# Substitutions in a minibinder against a ribonuclease P protein

Target, the ribonuclease P protein component from Synergistota: MRAFFIFPSQDRLKKGWQFDQVFRTGRRESGALVRLLFMVSPDGQTRYGVAVGKQQGTSPLRSRGKRLLRESLRRLRPWVKDGFWIVCMIKSNALGSGAKEVYQDMAKLFKRAGLLKSEWPGPDWFVDRRQGRR

Starting minibinder, 92 residues: GDVELAEAALNRILAYAEAGDEEGAQDLLRQVNHSYVDMDEEDEPELEFDLTGKPQYIDEDELWAAEDAESAEELFAAFRTFLENFLERVEQ

The two are predicted to dock like this:
Amino acid sequence: MRAFFIFPSQDRLKKGWQFDQVFRTGRRESGALVRLLFMVSPDGQTRYGVAVGKQQGTSPLRSRGKRLLRESLRRLRPWVKDGFWIVCMIKSNALGSGAKEVYQDMAKLFKRAGLLKSEWPGPDWFVDRRQGRR
Amino acid sequence: GDVELAEAALNRILAYAEAGDEEGAQDLLRQVNHSYVDMDEEDEPELEFDLTGKPQYIDEDELWAAEDAESAEELFAAFRTFLENFLERVEQ
Repeated sequence: MRAFFIFPSQDRLKKGWQFDQVFRTGRRESGALVRLLFMVSPDGQTRYGVAVGKQQGTSPLRSRGKRLLRESLRRLRPWVKDGFWIVCMIKSNALGSGAKEVYQDMAKLFKRAGLLKSEWPGPDWFVDRRQGRR
Repeated sequence: GDVELAEAALNRILAYAEAGDEEGAQDLLRQVNHSYVDMDEEDEPELEFDLTGKPQYIDEDELWAAEDAESAEELFAAFRTFLENFLERVEQ
């Protein structure tokens, strides 16, 4: 996988207090498949979290939800503006959706929220090319 | 358990509604919503109102209707509805 389209650990929200800040103060945007919560970053660095609702009682289904979000984020990340903490939540009705549909919904939300740089080439699922994915 | 926590939360939202305390209701909703989502947290937050012992009875649309409320009155009503319906589903 090319380094340009990765989702590295330093870009992730990890601590409960970080998520708590986003839930407390974040703005919301909602699409058909994804919700965003986002705030101005207190440390100047853009960081991401992924979230799935616990009503899905099976670990494989929740893991699939998180994977769908991460695949979308790594395709958008090169064009996301600096200075935001962003939590992406997949809706329960999207857990059966394909990754392309989740990405397109997320991309629309990021653009509506003003989170994308002007250089973003638009919603292209294949922007990362097929580098060993199955 | 979750029944006792949900009953306590319901009593608290009713008191917030009587007092007009929107900030209290928002903080309670934040705790419930934070406890509800599965995230890649390295530590677990300590939340007073954690209803996730029975997550199958949480209705996501009802919870987000409260998050999307545009007034204090709408918030109080939507969150009360969420808690009342949760209790009913758990006790069926």

The site combined a hydrophobic patch (target Phe19, Phe23, Ala51 and Met89) with a rim of lysines and arginines, interrupted by acidic Asp20. A short binder strand paired with the target strand at Val52, flanked by the binder's second and third helices and an acidic loop. All structures and effects described here were predicted by computation, and none was measured in the laboratory.

Each mutant was built on and compared with the baseline, the best design up to that point.

## M39Q and P55V

M39Q with P55V weakened the modelled interaction. Binder Met39 had rested against target Phe19, Phe23 and Ala51, and loop residue Pro55 against target Lys54. The mutant could not be placed reliably, so its contacts were unknown, but a polar amide plausibly suited the aromatic patch less than methionine did.

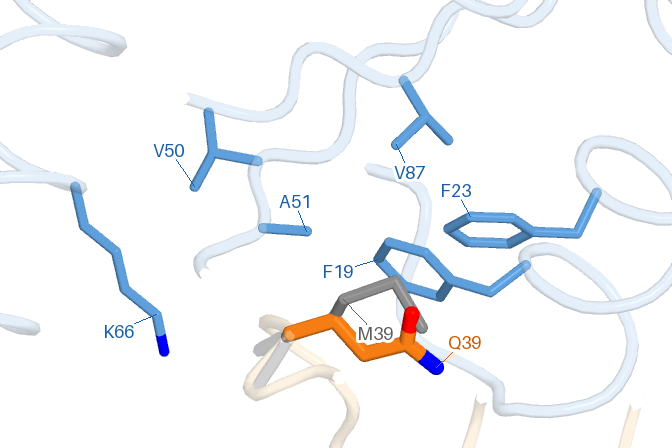
M39Q near target Phe19, Phe23 and Ala51, with the old side chain gray, the new one orange and target residues blue. These views use one predicted model apiece and draw its polar contacts as dashes; a bond that most other predictions lack is treated as absent in the text.

## N33R and E41S

N33R with E41S made the modelled interaction much stronger, and both were carried forward. In the binder's second helix, Arg33 kept asparagine's contact with target Phe23 and added a salt bridge to Asp20. In the loop, Ser41 touched target Lys15 and Phe19, where glutamate had touched Gly16 and Phe19. Either the new charge pair or removing a carboxylate beside an aromatic ring could have helped.

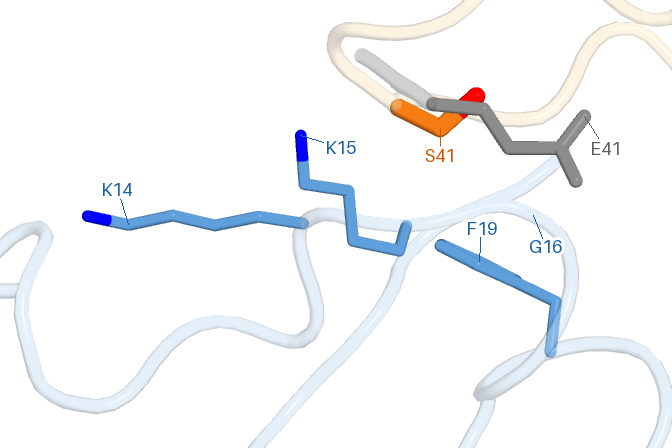
E41S near target Lys15, Gly16 and Phe19.

## M39R and E60V

The modelled interaction became far weaker with M39R and E60V, and no dependable pose emerged. Binder Glu60, in the third helix, had only grazed the target, whereas Met39 had covered target Phe19 and Phe23. Pushing a charge into that patch seemed the likelier problem.

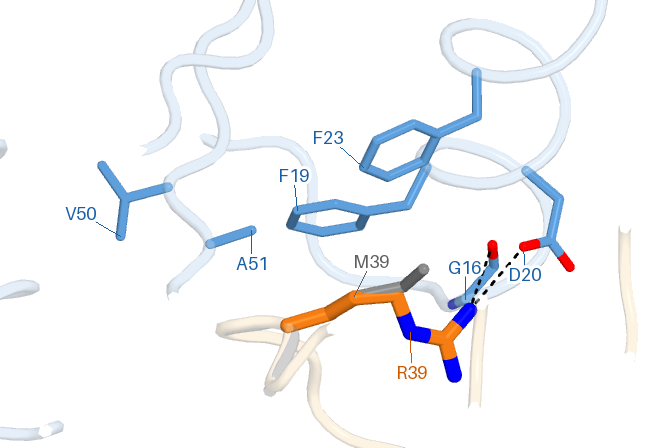
M39R near target Phe19, Asp20 and Phe23.

## R33N and E67M

Combining R33N and E67M gave a weaker modelled interaction. Binder Asn33 still touched target Phe23 but could not form the Asp20 salt bridge. On the third helix, Met67 gained contact with target Phe23 and kept a backbone hydrogen bond to Arg28, while giving up glutamate's salt bridge to it. Either lost charge pair might have mattered.

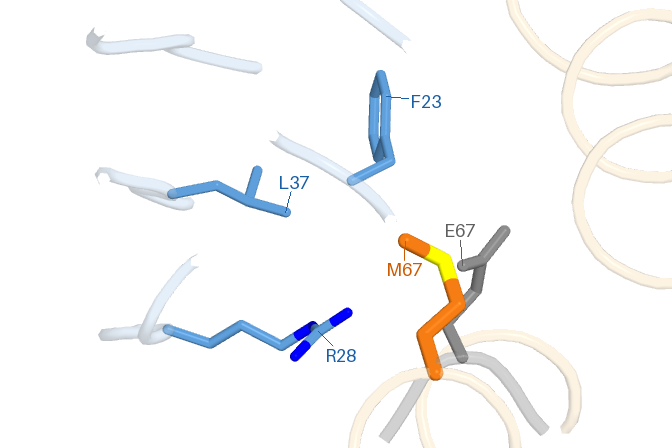
E67M near target Phe23, Arg28 and Leu37.

## D40P, I58L and D68E

Together, D40P, I58L and D68E left the modelled interaction weaker. Proline has neither a backbone NH nor a charge, and binder Pro40 lost aspartate's backbone hydrogen bond with target Val50 and its salt bridge to Arg70. Binder Glu68 lost the pairing with target Arg28, while Leu58, like isoleucine, only brushed target Gln55.

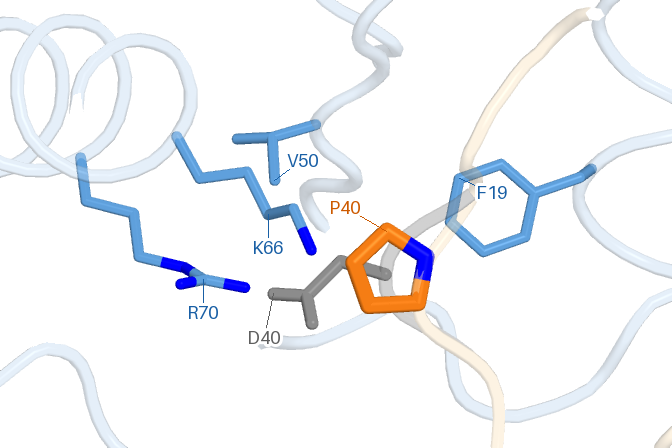
D40P near target Val50, Lys66 and Arg70.

## V37Y and K54L

V37Y with K54L strengthened the modelled interaction, and this mutant became the baseline. On the binder strand, valine had reached only target Met89; tyrosine also reached Phe23, Ala51 and Gly53. Binder position 54 made no lasting contact before or after, so fuller coverage of the patch was the likelier explanation. Elsewhere, binder Asp61 gained a salt bridge to target Arg35, and Glu67 lost its bridge to target Arg28.

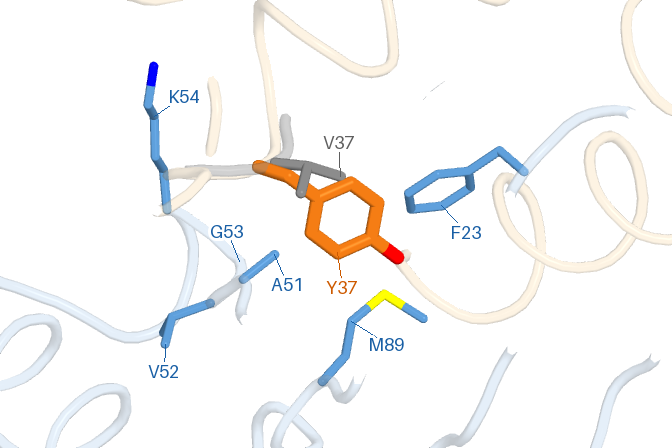
V37Y near target Phe23, Ala51, Gly53 and Met89.

## Q26V, Y37D and E67V

With Q26V, Y37D and E67V, the modelled interaction weakened sharply. Binder Gln26 had touched target Arg24, and binder Tyr37 and Glu67 had both touched target Phe23. The new pose was too uncertain to read, though exchanging a ring for a carboxylate on a hydrophobic surface was probably costly.

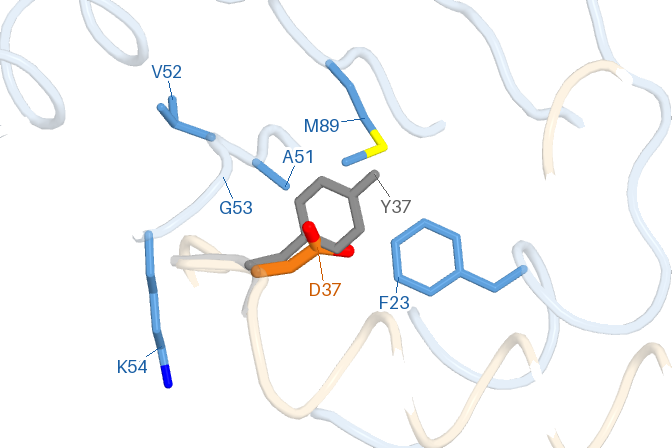
Y37D near target Phe23, Ala51 and Met89.

## E42A and D61T

E42A and D61T left the modelled interaction essentially unchanged and were not kept. Binder Ala42 no longer lay against target Lys14 but preserved their backbone hydrogen bond, and Thr61 lost the salt bridge to target Arg35. Neither acidic side chain appeared essential.

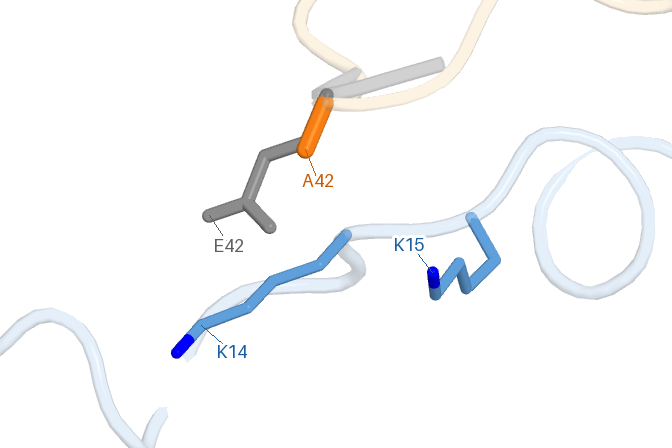
E42A near target Lys14 and Lys15.

## E60Q and E67W

A much weaker modelled interaction followed E60Q and E67W. Binder Gln60 settled against target Gln55, which glutamate had only skimmed. Trp67 still touched target Phe23 but lost the backbone hydrogen bond to Arg28, and binder Tyr37 lost contact with Phe23. The bulky indole may have disturbed the fit, and both substitutions removed negative charge near a basic surface.

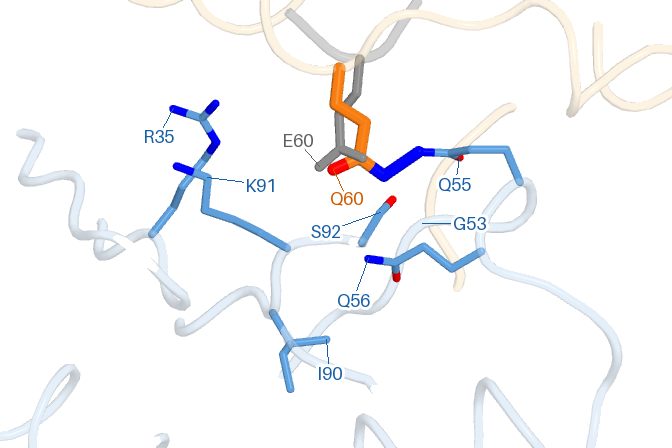
E60Q near target Arg35, Gln55 and Ser92.

## H34N, E60D and E67I

H34N, E60D and E67I greatly weakened the modelled interaction. Binder His34 had sat against target Gly16 and hydrogen-bonded to Asp20; the smaller asparagine hardly reached the target. Binder Ile67 lost contact with target Phe23, as did Tyr37. Asp60 gained a salt bridge to target Arg35, apparently too little to compensate.

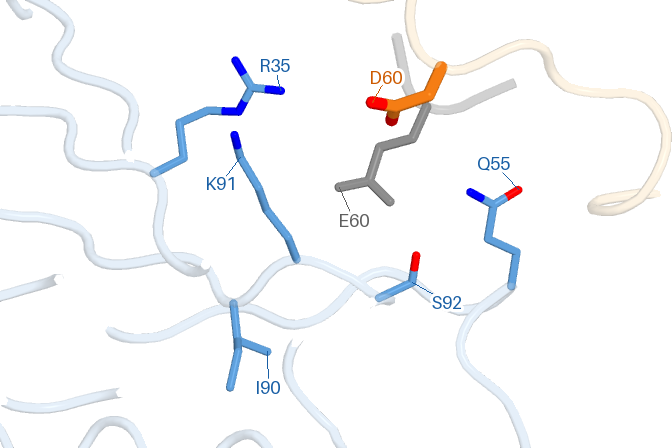
E60D near target Arg35, Gln55 and Ser92.

## S41A and E60D

The modelled interaction was weaker with S41A and E60D. Binder Ala41 retained serine's contacts with target Lys15 and Phe19, and Asp60 again paired with target Arg35. A backbone hydrogen bond to target Lys54 shifted from binder Ser35 to His34. These contacts did not explain the decline.

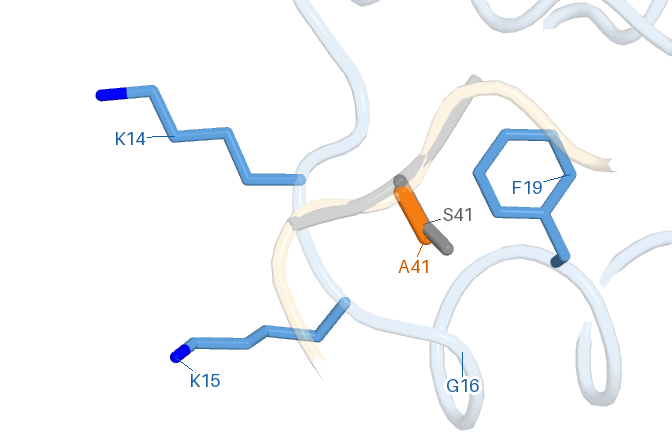
S41A near target Lys15 and Phe19.

## R33Y and Y37F

R33Y with Y37F produced a far weaker modelled interaction. Binder Tyr33 touched target Phe23 and Met89 but forfeited the Asp20 salt bridge. Phe37 kept target Gly53 and Met89 while losing Phe23 and Ala51. Binder Arg30 took over the pairing with Asp20, yet His34 lost its packing there, suggesting that the helix fitted less well.

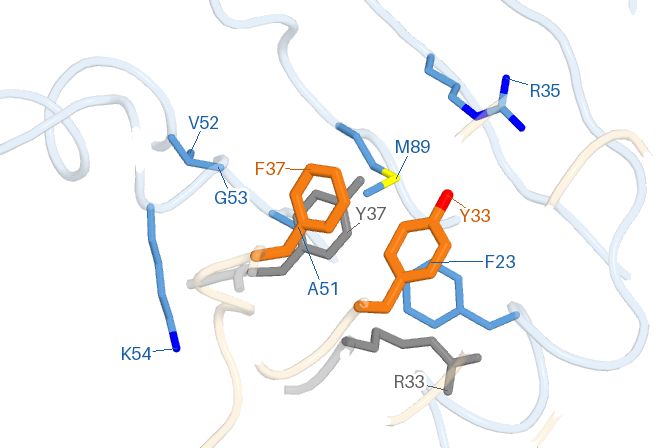
Y37F and R33Y near target Phe23, Ala51 and Met89.

## D2P, P55V and S71D

The modelled interaction grew stronger with D2P, P55V and S71D, which all entered the baseline. Binder Val55 lay against target Lys54 as proline had, and positions 2 and 71 had no persistent target contact either way. New hydrogen bonds linked binder His34 to target Lys54 and binder Glu60 to target Ser92, although Tyr37 left target Phe23 and Asp68 lost its bridge to target Arg28. The benefit may have been indirect. Tolerance of Val55 here pointed to M39Q as the liability in their earlier pairing.

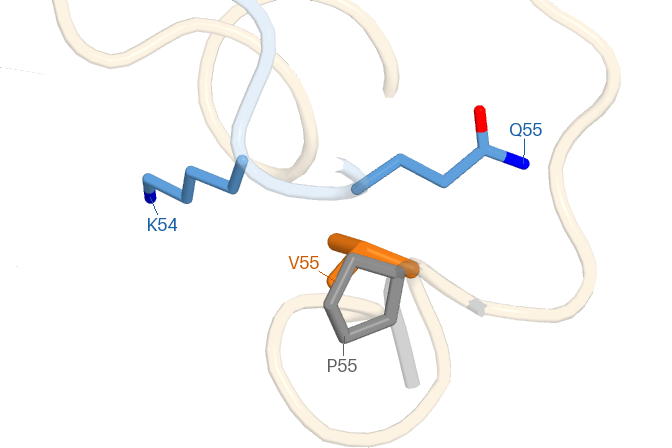
P55V near target Lys54 and Gln55.

## S41V, E42D and E67M

After S41V, E42D and E67M, the modelled interaction was about the same, so the baseline stood. Binder Val41 added contact with target Lys14, Asp42 added a salt bridge to target Arg12, and Met67 reproduced glutamate's contacts. Losses elsewhere, including binder Tyr37 against target Ala51, may have cancelled the gains.

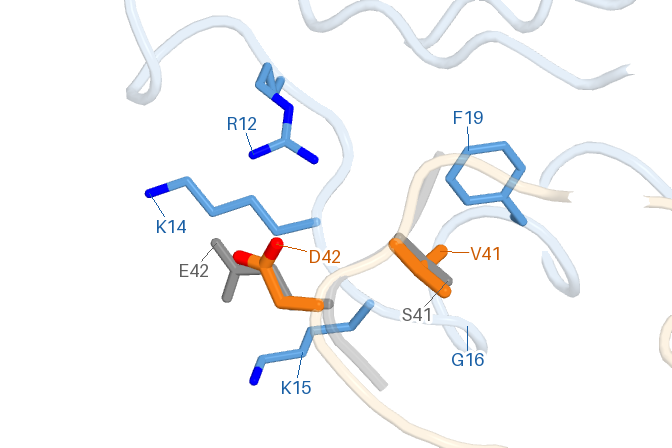
S41V and E42D near target Arg12, Lys14, Lys15 and Phe19.

## A15Q and F86L

A15Q and F86L made no appreciable difference to the modelled interaction and were dropped. These positions, in the binder's first and fourth helices, did not consistently touch the target in either form.

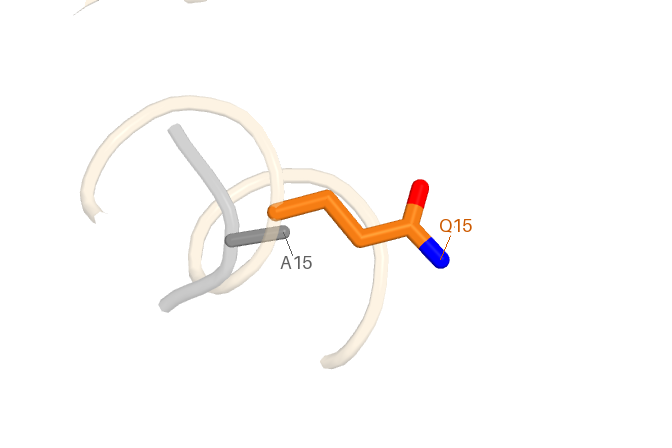
A15Q, with no target residue near enough to show.

## S35T and D43E

S35T plus D43E weakened the modelled interaction. Binder Thr35 preserved serine's backbone hydrogen bond to target Lys54. Glu43 stayed against target Lys15 but lost aspartate's hydrogen bond to the Gly16 backbone, perhaps because the longer side chain overshot. Binder His34 and Glu60 also lost their recently gained hydrogen bonds.

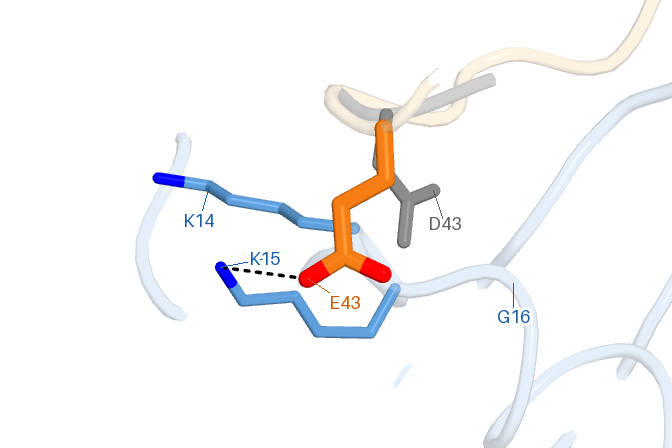
D43E near target Lys14, Lys15 and Gly16.

## R33N, D71S and F79L

The mutant carrying R33N, D71S and F79L had a weaker modelled interaction. Binder Asn33 again kept target Phe23 and lost the Asp20 salt bridge, while positions 71 and 79 stayed out of regular contact. This supported a role for Arg33, although the other substitutions could have acted through the binder's fold.

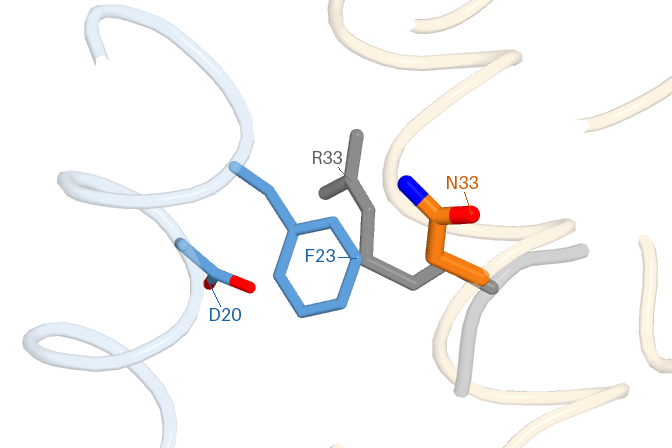
R33N near target Asp20 and Phe23.

## Final design: D2P, N33R, V37Y, E41S, K54L, P55V and S71D

The best design overall: GPVELAEAALNRILAYAEAGDEEGAQDLLRQVRHSYYDMDSEDEPELEFDLTGLVQYIDEDELWAAEDAEDAEELFAAFRTFLENFLERVEQ

It came from the D2P, P55V and S71D mutant. Its interface was confidently predicted, and its modelled interaction was much stronger than that of the starting design.

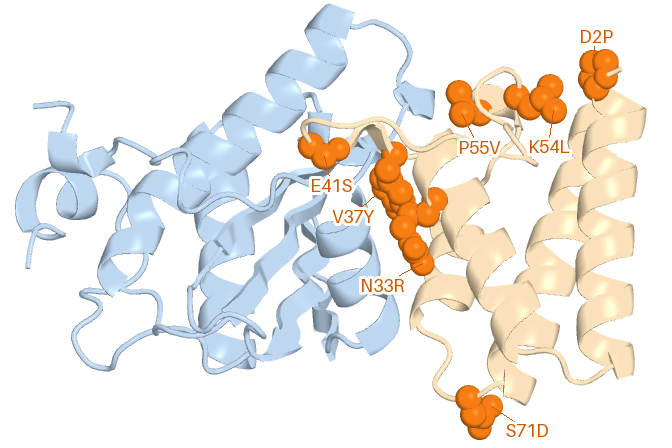
The final complex, with the target pale blue, the binder pale orange and side chains that differ from the start as orange spheres.

## What the predictions favored

At the centre, the predictions favored large, uncharged side chains on the binder strand: Met39 over target Phe19 and Phe23, and Tyr37 over target Ala51, Gly53 and Met89. Binder Tyr36, Asp38 and Asp40 supplied backbone pairing, with the aspartates also engaging target Arg62, Lys66 and Arg70.

Around that core, they favored binder Arg33 and His34 facing target Asp20, a small neutral residue such as serine at binder position 41, and a short aspartate at 43 beside target Gly16. On the third helix, Trp64 covered target Leu37 and Met89, and Glu60 reached target Arg35 and Ser92. Binder positions 42 and 61 appeared more tolerant.

Because substitutions always came in groups, the changes to avoid were inferred: charge at binder position 37 or 39, proline at 40, loss of Arg33 or His34, replacement of Glu60, and tryptophan or β-branched residues at 67. An extra salt bridge at the rim did not ensure stronger predicted binding.